# Side-chain swaps in an antibody against a DUF3263 protein

The target was the DUF3263 domain-containing protein from Rhodococcus opacus.

Target sequence: MNRTDRQIARFVVMWAPFGWPPEDNAFVEFGMTSERLYSRCIEIIAVARRNHDLAHEEQTLVSRLAAVLMRRRVARLSERVA

Starting antibody Fv, numbered sequentially along each chain: VH: QVQLQESGPGLVKPSETLSLTCTVSGGSISREFVIWGWIRQPPGKGLEWIGSIIGGRYTNYNPSLKSRVTISVDTSKNQFSLKMNSMTAADTAVYYCARSDIEFDESSGGNAITSFGYWGQGTLVTVSS VL: QSALTQPPSVSGAPGQRVAISCTGSSANIGAGEYVHWYQQLPRTAPKLLIYGNNKRPSGVPDRFSGSQSGTSASLVITGLQPEDEADYFCQSWDSSLRATVFGTGTKVTVL

Here is the predicted structure of the unmutated complex.
């Protein structure tokens, strides 16, 4: 993984116990809105899954990132049904 | 071994600001995937989460207290602190600092597990004129 | 109204089984948020007893067990001992409040 993708993934995974990172934290760290951060994480996962040379630590980080995105997607679908 | 010790005044006057410090030994306050928290317990009552700092960088506060709470770090002293403005008698409690290690549950596809495995001994703060 | 409700007290004789309920909602336990349990001996700090619904930290006896179903969780103590007399608190995350929440607490009395 490139350095920026790793930094974004670690940031999102560190926030995972509290849900999605707050918008002001995402803006300060990466200049991104909440929605742009989500779209960027989708891109990071797609690129990482095509990379057969990922270290074990990077594979683990990507798996954890994917779990966070899935929880966010389910939560937003539940909000629309309510 | 990780150890946490609260320090600060035991008595605070109404409307004043509480300032508490947690001194950490046996681990870095800035370690990633570690959560440092403040939790309080009024005498004879339950526990209330005040707020946390994630990896020594990102604060997350109980929304019911957020307007008057600040959690900060001093990495040179390996300490994190709580400031709480506008104290009232309802804020009389034992104040704990605590640590949670973020674990990831492989059986759930990697969902985060956070529990407070390390606690200070607590410090009683009384708000009285 | 607390987000996690526990019975105020339960009691049992030595050797008996007691169970402590933790009743939550769709915003916490029912949303798949983990439940943790803490034991608090008199005049001491809480101690982590069960985490991740059903996992025991090193040093916690296997007579303590946890489970979760629907919007509720349970802590079970088998082979009740005098030293188990304490307050017990459940804890989870509440996505609606955006807060870590603790249960109302249960006093276990050993008869």
């Amino acid at each position: 993984m490139n350095r920026t993708d790793r930094q974004i993934a670690r940031f999102v995974v560190m926030w995972a116990p509290f849900g999605w990172p707050p918008e002001d934290n995402a803006f300060v760290e990466f200049g991104m809105t909440s929605e742009r951060l989500y779209s960027r994480c989708i891109e990071i996962i797609a690129v990482a899954r095509r990379n057969h040379d990922l270290a074990h630590e990077e594979q683990t980080l990507v798996s954890r990132l994917a779990a966070v995105l899935m929880r966010r997607r389910v939560a937003r679908l539940s909000e629309r049904v309510a | 071994q990780v150890q946490l010790q609260e320090s600060g005044p035991g008595l605070v006057k109404p409307s004043e600001t509480l300032s508490l410090t947690c001194t950490v030994s046996g681990g870095s306050i800035s370690r990633e995937f570690v959560i440092w928290g403040w939790i309080r317990q009024p005498p004879g009552k339950g526990l209330e989460w005040i707020g946390s700092i994630i990896g020594g960088r990102y604060t997350n506060y109980n929304p019911s207290l957020k307007s008057r709470v600040t959690i900060s770090v001093d990495t040179s002293k390996n300490q994190f602190s709580l400031k709480m403005n506008s104290m009232t008698a309802a804020d009389t409690a034992v104040y704990y600092c605590a640590r949670s290690d973020i674990e990831f549950d492989e059986s759930s596809g990697g969902n985060a597990i956070t529990s407070f495995g390390y606690w200070g001994q607590g410090t009683l703060v009384t708000v009285s004129s | 109204q607390s987000a996690l409700t526990q019975p105020p007290s339960v009691s049992g004789a030595p050797g008996q089984r007691v169970a402590i309920s933790c009743t939550g909602s769709s915003a916490n336990i029912g949303a798949g948020e983990y439940v943790h349990w803490y034991q608090q001996l008199p005049r001491t700090a809480p101690k982590l007893l069960i985490y991740g619904n059903n996992k025991r930290p090193s040093g916690v006896p296997d007579r303590f067990s946890g489970s979760q179903s629907g919007t509720s969780a349970s802590l079970v103590i088998t082979g009740l001992q005098p030293e188990d007399e304490a307050d017990y608190f459940c804890q989870s995350w509440d996505s609606s409040l955006r807060a870590t929440v603790f249960g109302t607490g249960t006093k276990v009395t050993v008869l």

All structures and binding changes described here were computed, not measured.

## Trial 1

The first trial combined heavy-chain F33I + light-chain G32E + light-chain E33D. In CDR-H1, F33 lay against target V13 and M14. In CDR-L1, G32 grazed target R71, and E33 formed a salt bridge with it.

The variant was predicted to fall far short of the running best, then the starting design. It yielded no reliable pose, so neither the lost ring nor the rearranged acids could be singled out.

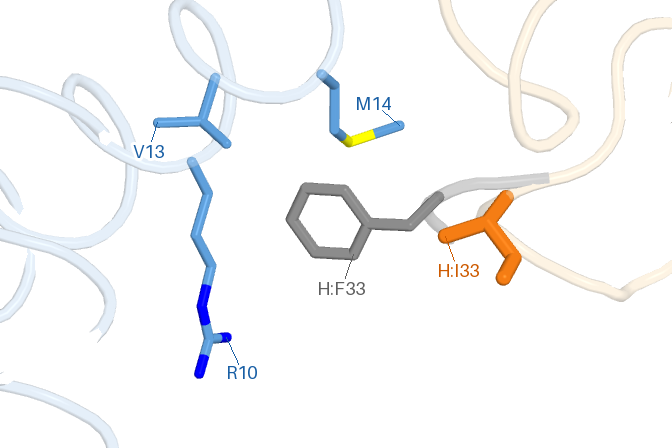
Heavy-chain F33I near target R10, V13 and M14, with the old side chain gray, the new one orange and target residues blue. Throughout, dashed lines are the polar contacts of just the one model drawn; some don't hold up in repeat predictions, and the text doesn't count them.

## Trial 2

Next came heavy-chain I54L + Y58F + N111F. In CDR-H2, I54 touched target M14, W15 and F18, while Y58 touched target F11, M14, W15 and E29. In CDR-H3, N111 only brushed target R71.

By prediction, these swaps may make the binder less potent than the running best. L54 kept its partners and F111 settled against R71, but F58 lost E29. Heavy-chain A112 also left target A16 and P17, perhaps displaced by its bulkier neighbor, though no swap was isolated.

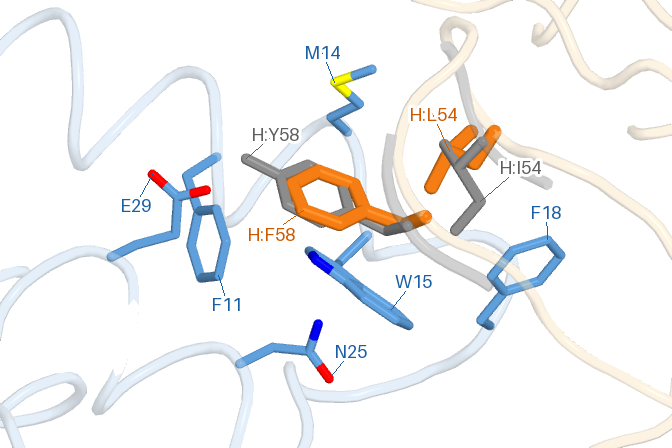
Heavy-chain Y58F and I54L with target F11, M14, W15, F18 and E29.

## Trial 3

Heavy-chain G55L added a side chain in CDR-H2, where glycine had made only glancing contact with target M14.

Compared with the running best, the computed result was far worse. No dependable pose emerged. Glycine fits tight spaces and allows backbone angles that leucine disfavors, and either property may have mattered.

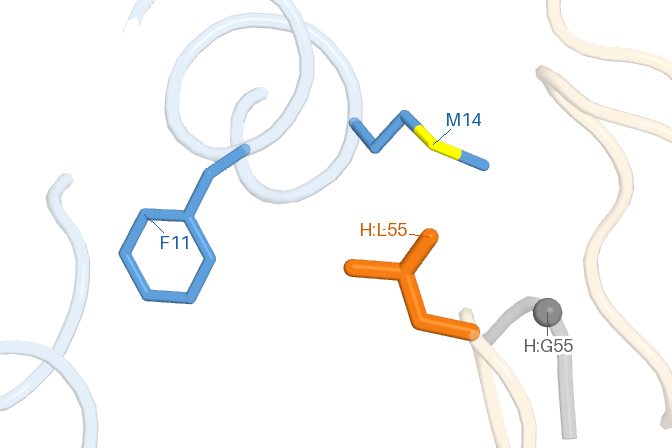
Heavy-chain G55L beside target F11 and M14.

## Trial 4

Heavy-chain A112V enlarged a CDR-H3 residue that rested on target A16 and P17, where a helix gives way to a loop.

It would seem that the swap left predicted affinity about where it was, and the running best stood. Valine touched the same residues, with minor shifts elsewhere. This nonpolar spot apparently accepted the extra methyl groups without rewarding them.

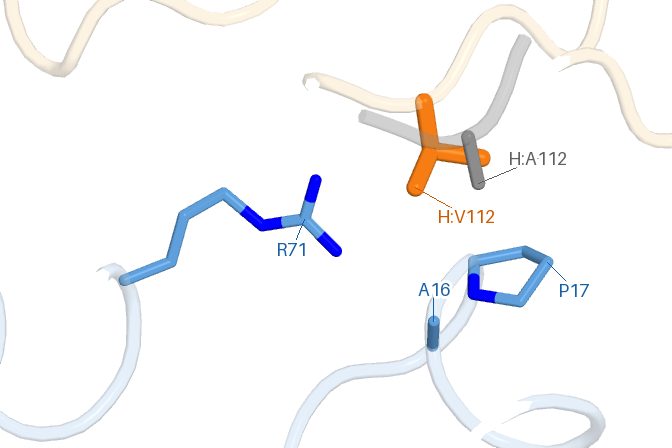
Heavy-chain A112V with target A16, P17 and R71.

## Trial 5

This trial joined heavy-chain A112V + light-chain E33Y + light-chain W93L. A112 touched target A16 and P17, E33 paired with target R71, and W93, in CDR-L3, leaned on target F18.

In the model, the binder far outperformed the running best and replaced it, carrying all three swaps forward. V112 kept alanine's partners. Y33 traded the salt bridge for packing against R71, a plausible fit because aromatic rings associate well with arginine. L93 met target P17.

Heavy-chain W49 now reached target F18, heavy-chain I102 reached target M14, and light-chain R98 hydrogen-bonded to the backbone of target W20. Removing tryptophan's bulk may have let the target loop seat more closely. Since A112V alone had been neutral, the light-chain swaps probably mattered, but their shares were not separated.

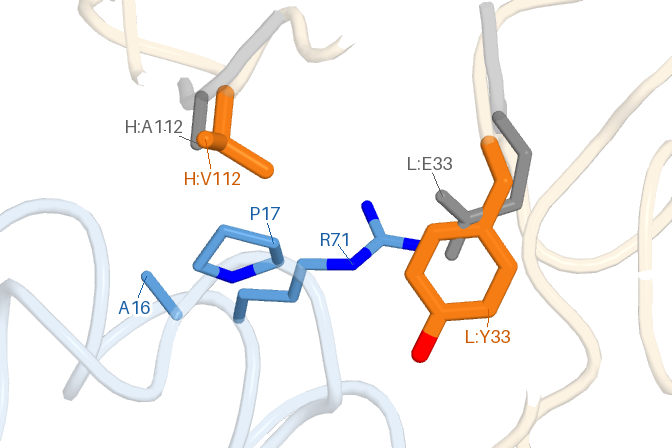
Heavy-chain A112V and light-chain E33Y with target A16, P17 and R71.

## Trial 6

Heavy-chain T114S removed a methyl group from a CDR-H3 residue lying against target P17.

The predictions suggested a more potent binder than the running best, so S114 was carried forward. Serine still touched P17, and the contacts did not explain the gain. An unbranched side chain may simply have fitted more easily beside the rigid proline.

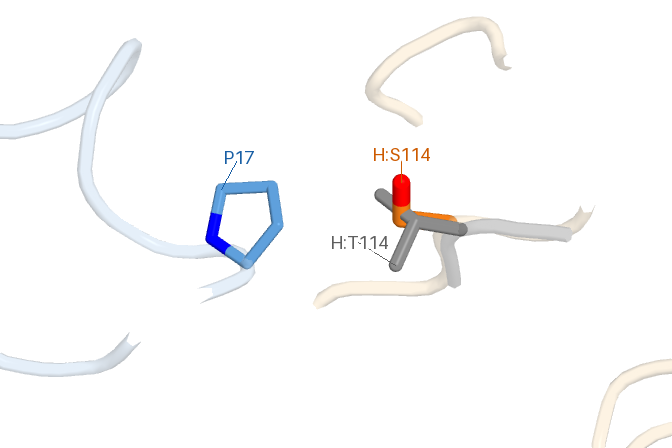
Heavy-chain T114S next to target P17.

## Trial 7

Heavy-chain V112W put a large aromatic ring where valine had touched target A16 and P17.

Against the running best, the prediction was worse. Tryptophan kept A16 and reached target R64, A67 and V68, but left P17. Heavy-chain R57 lost its salt bridge to target E29, and heavy-chain F33 and F104 lost target R10 and V13, respectively. Where alanine and valine both fitted, the ring probably wedged the partners out of alignment.

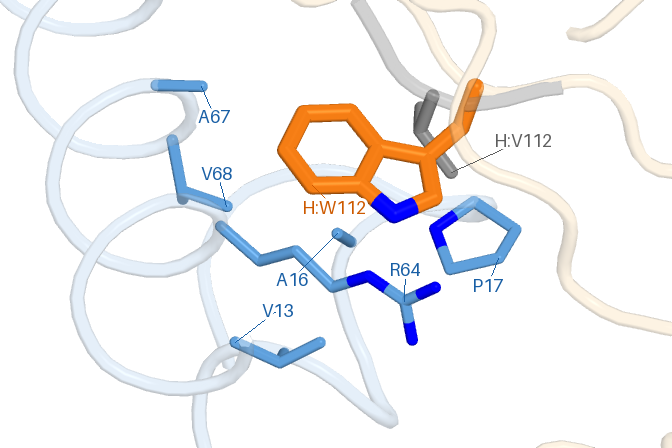
Heavy-chain V112W among target A16, P17, R64, A67 and V68.

## Trial 8

Heavy-chain I54Y replaced the CDR-H2 isoleucine nestled among target M14, W15 and F18.

The swap appeared to leave predicted affinity far below that of the running best. Tyrosine touched the same residues, but heavy-chain E32 and Y58 both lost M14. The longer, rigid side chain likely crowded a site suited to something compact and aliphatic.

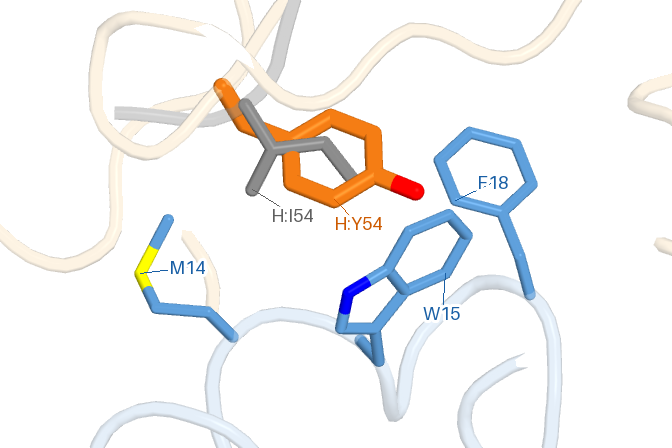
Heavy-chain I54Y with target M14, W15 and F18.

## Trial 9

The swaps were heavy-chain S52R + N60D + G110N. In CDR-H2, S52 skimmed target F18 and N60 touched target W15 and F18. In CDR-H3, G110 lay at the edge of target A67.

As modelled, the binder underperformed the running best. R52 pressed against F18 and N110 reached target R64, but D60 and heavy-chain W49 both lost F18. Placing charges around that nonpolar ring may have been costly, although G110N could also have contributed.

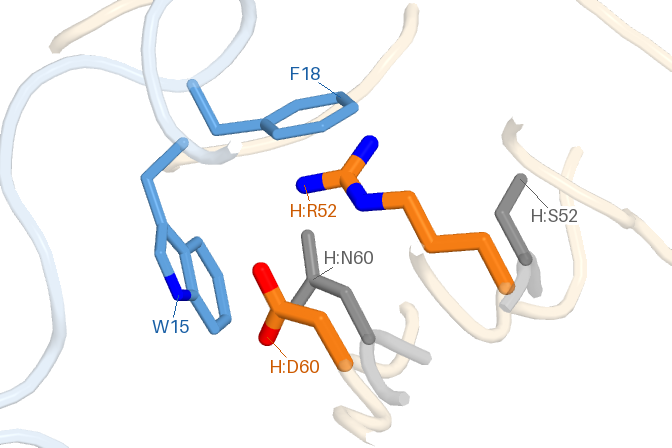
Heavy-chain N60D and S52R beside target W15 and F18.

## Trial 10

This trial made heavy-chain E32Y + heavy-chain I102F + light-chain R98W. E32, in CDR-H1, formed a salt bridge with target R10 and touched target M14. I102, in CDR-H3, touched target M14 and P17. R98, in CDR-L3, lay along target F18 and P22 and hydrogen-bonded to the W20 backbone.

Computationally, the set looked far less potent than the running best. No trustworthy pose was found. Losing the salt bridge, disturbing the hydrogen bond or crowding M14 could each have been responsible.

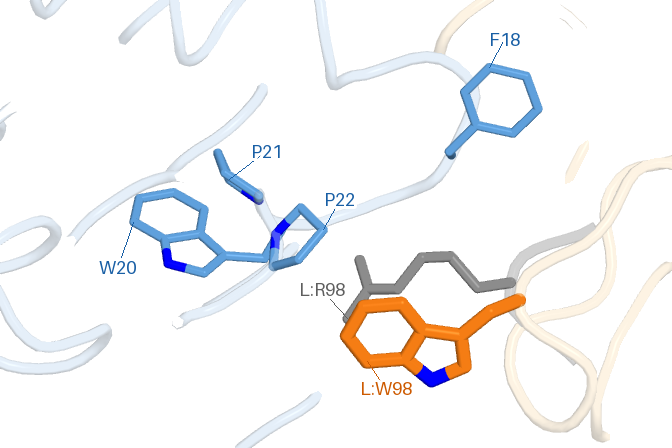
Light-chain R98W, laid onto the earlier design's pose, with target F18, W20, P21 and P22.

## Trial 11

Next were heavy-chain E32D + heavy-chain Y58F + light-chain L93W. E32 engaged target R10 and M14, Y58 spanned target F11, M14, W15 and E29, and L93 touched target P17 and F18.

The computed comparison with the running best came out worse. D32 kept the salt bridge, and this time F58 retained all its partners. W93 lost P17, while light-chain R98 lost F18 and its bond to the target W20 backbone. That suggested crowding by the restored tryptophan, without clearing the heavy-chain swaps.

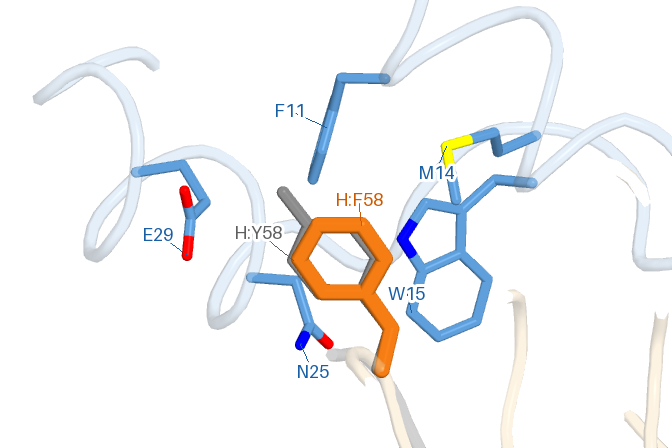
Heavy-chain Y58F with target F11, M14, W15, N25 and E29.

## Trial 12

Light-chain L93P placed proline where leucine had met target P17 and F18.

Predicted affinity seemed essentially unchanged, so the running best kept leucine. Proline held P17 but gave up F18, while heavy-chain E106 gained a salt bridge to target R64. Modest size may have mattered more here than directly touching F18.

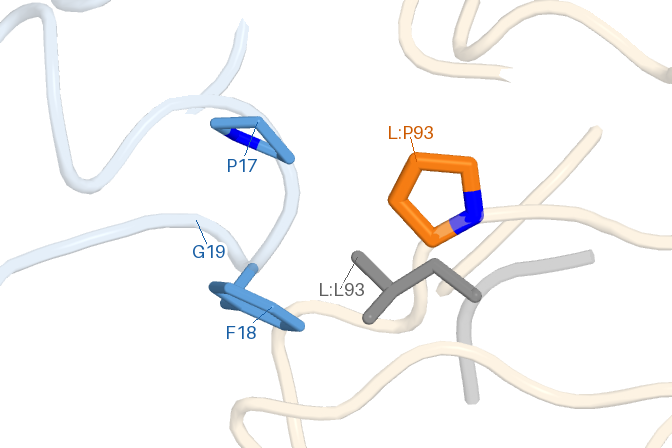
Light-chain L93P beside target P17, F18 and G19.

## Trial 13

Light-chain G32R put a long, positive side chain at a CDR-L1 position that scarcely reached target R71.

The binder was predicted to perform like the running best, and the swap was not kept. Arginine made equally little contact. It probably pointed toward solvent, avoiding repulsion from R71.

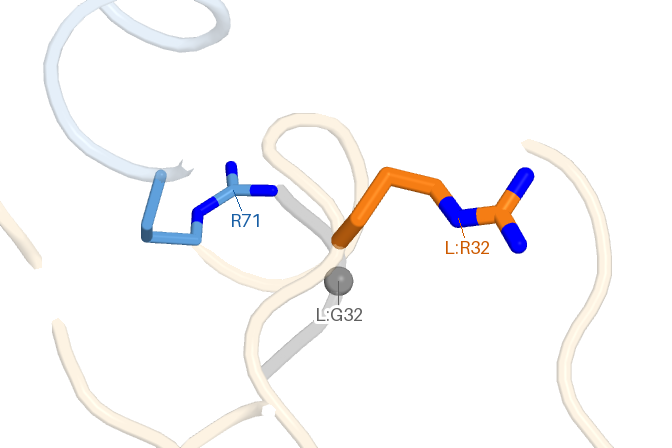
Light-chain G32R near target R71.

## Trial 14

Heavy-chain Y58V shortened the CDR-H2 residue covering target F11, M14, W15 and E29.

The model suggested a far less potent binder than the running best. Valine retained the nonpolar partners but lost E29. Heavy-chain F33, I35 and I54 lost target R10, F18 and W15, respectively. The broad ring had probably braced this whole patch in a way valine could not.

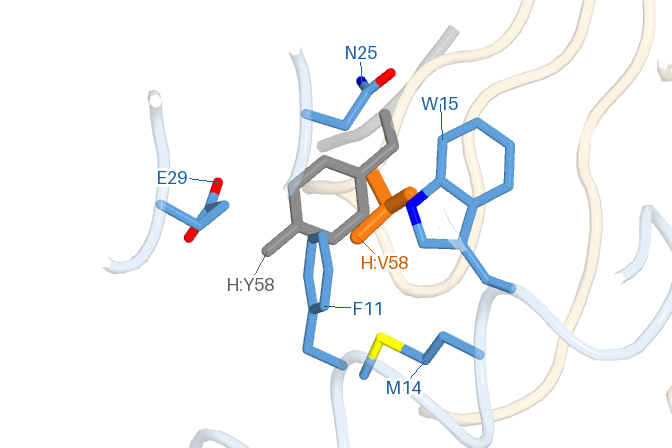
Heavy-chain Y58V with target F11, M14, W15, N25 and E29.

## Trial 15

Heavy-chain F33W enlarged the CDR-H1 ring resting on target R10, V13 and M14.

Set beside the running best, the prediction was about equivalent, and phenylalanine stayed. Tryptophan covered the same residues, and new contacts elsewhere brought no net benefit. This helix face apparently had room for either ring.

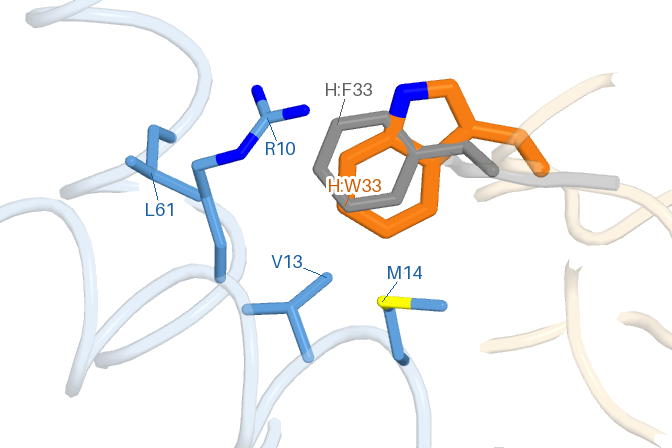
Heavy-chain F33W with target R10, V13, M14 and L61.

## Trial 16

This trial combined heavy-chain E32L + heavy-chain S114K + light-chain R98Y. E32 paired with target R10 and touched M14, S114 adjoined target P17, and R98 held target F18, P22 and the W20 backbone.

Together they appeared to leave predicted affinity far lower than the running best's. The model could not place the variant with confidence. As in trial 10, both E32 and R98 had been replaced, hinting that their polar contacts mattered. Lysine might also have been too large beside P17.

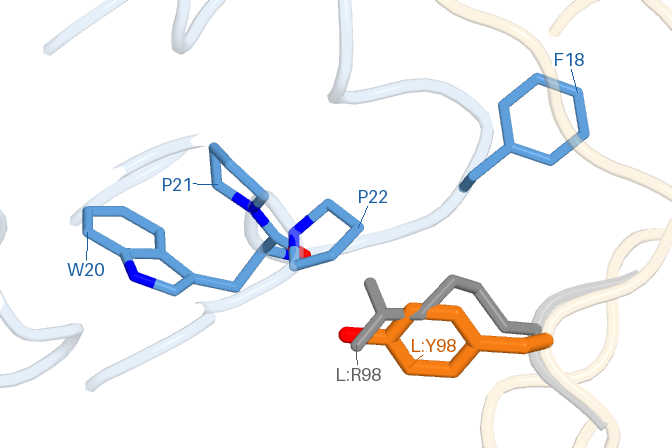
Light-chain R98Y, laid onto the earlier design's pose, with target F18, W20, P21 and P22.

## Trial 17

Heavy-chain N60F exchanged a small CDR-H2 amide, in contact with target W15 and F18, for an aromatic ring.

The binder was computed to underperform the running best. Phenylalanine kept both partners and added target P22, but light-chain R98 lost F18 and P22. The ring seemed to take space that the arginine had used to better effect.

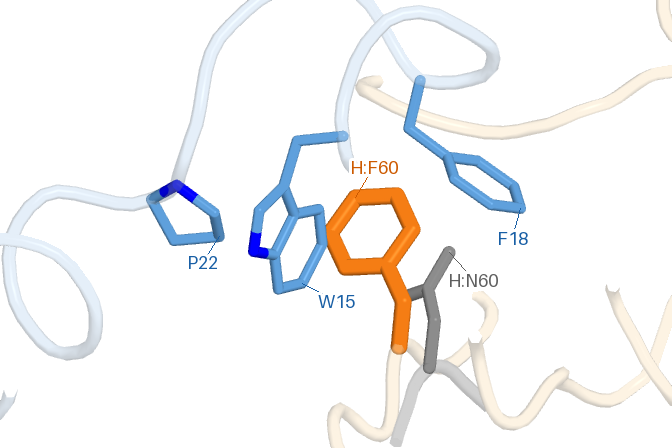
Heavy-chain N60F with target W15, F18 and P22.

## Trial 18

The swaps were heavy-chain I102L + heavy-chain V112E + light-chain L93W. I102 touched target M14 and P17, V112 touched target A16 and P17, and L93 touched target P17 and F18.

By prediction, they may leave the binder far less potent than the running best. L102 and E112 kept their partners, but W93 again lost P17 and light-chain R98 again lost F18. Light-chain A31 also lost its backbone hydrogen bond to target R71. A charge against nonpolar A16 and P17 may have compounded tryptophan's crowding, though neither was tested alone.

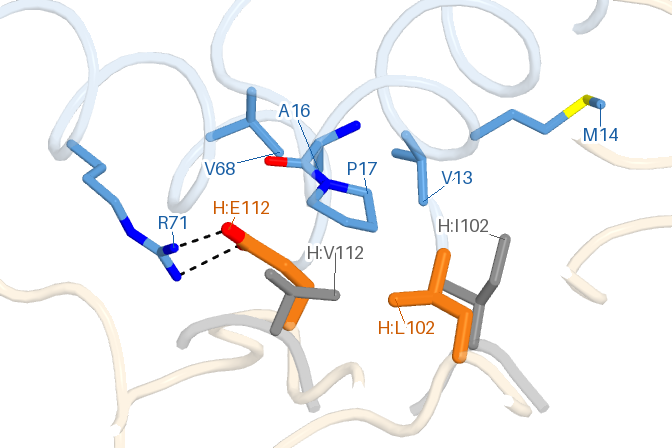
Heavy-chain V112E and I102L with target M14, A16, P17 and R71.

## The overall best design

The overall best came from trial 6 and carried heavy-chain A112V + T114S and light-chain E33Y + W93L. It was predicted to bind far better than the starting design, with a confidently modelled interface.

Final sequence: VH: QVQLQESGPGLVKPSETLSLTCTVSGGSISREFVIWGWIRQPPGKGLEWIGSIIGGRYTNYNPSLKSRVTISVDTSKNQFSLKMNSMTAADTAVYYCARSDIEFDESSGGNVISSFGYWGQGTLVTVSS VL: QSALTQPPSVSGAPGQRVAISCTGSSANIGAGYYVHWYQQLPRTAPKLLIYGNNKRPSGVPDRFSGSQSGTSASLVITGLQPEDEADYFCQSLDSSLRATVFGTGTKVTVL

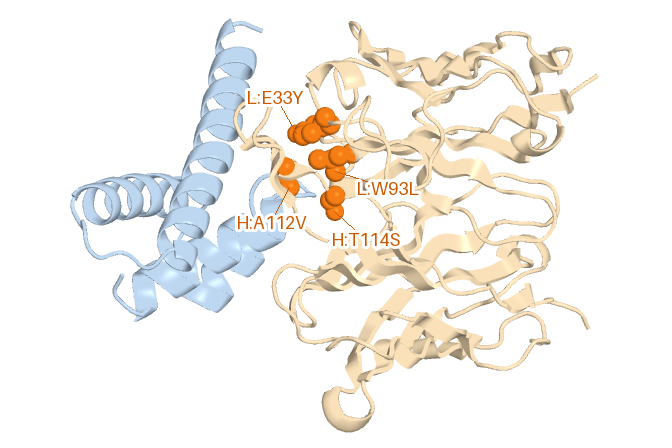
The whole final complex, with the target pale blue, the binder pale orange and side chains that differ from the start as orange spheres.

## What this target wants from a binder

The predictions favored close nonpolar packing over target M14, W15, P17 and F18. On the heavy chain, that meant a broad ring at 58, compact isoleucine at 54, glycine at 55, small neutral asparagine at 60, and phenylalanine or tryptophan at 33. Heavy-chain I35, W49, I102 and F104 completed the surface. Around target P17, modest side chains did best: alanine or valine at heavy-chain 112, serine at heavy-chain 114, and leucine or proline at light-chain 93.

At the rim, the favored design paired heavy-chain E32 with target R10, heavy-chain R57 with target E29, light-chain R98 with the target W20 backbone, and light-chain Y33 with target R71. None of these was tested by a lone swap.

The predictions argued against added bulk at heavy-chain 54, 55 and 60, tryptophan at heavy-chain 112, and shrinking heavy-chain Y58 to valine. Less directly, they disfavored tryptophan at light-chain 93 and new charges against the nonpolar center. Larger side chains often reached more of the target, but tended to displace neighbors that already fitted.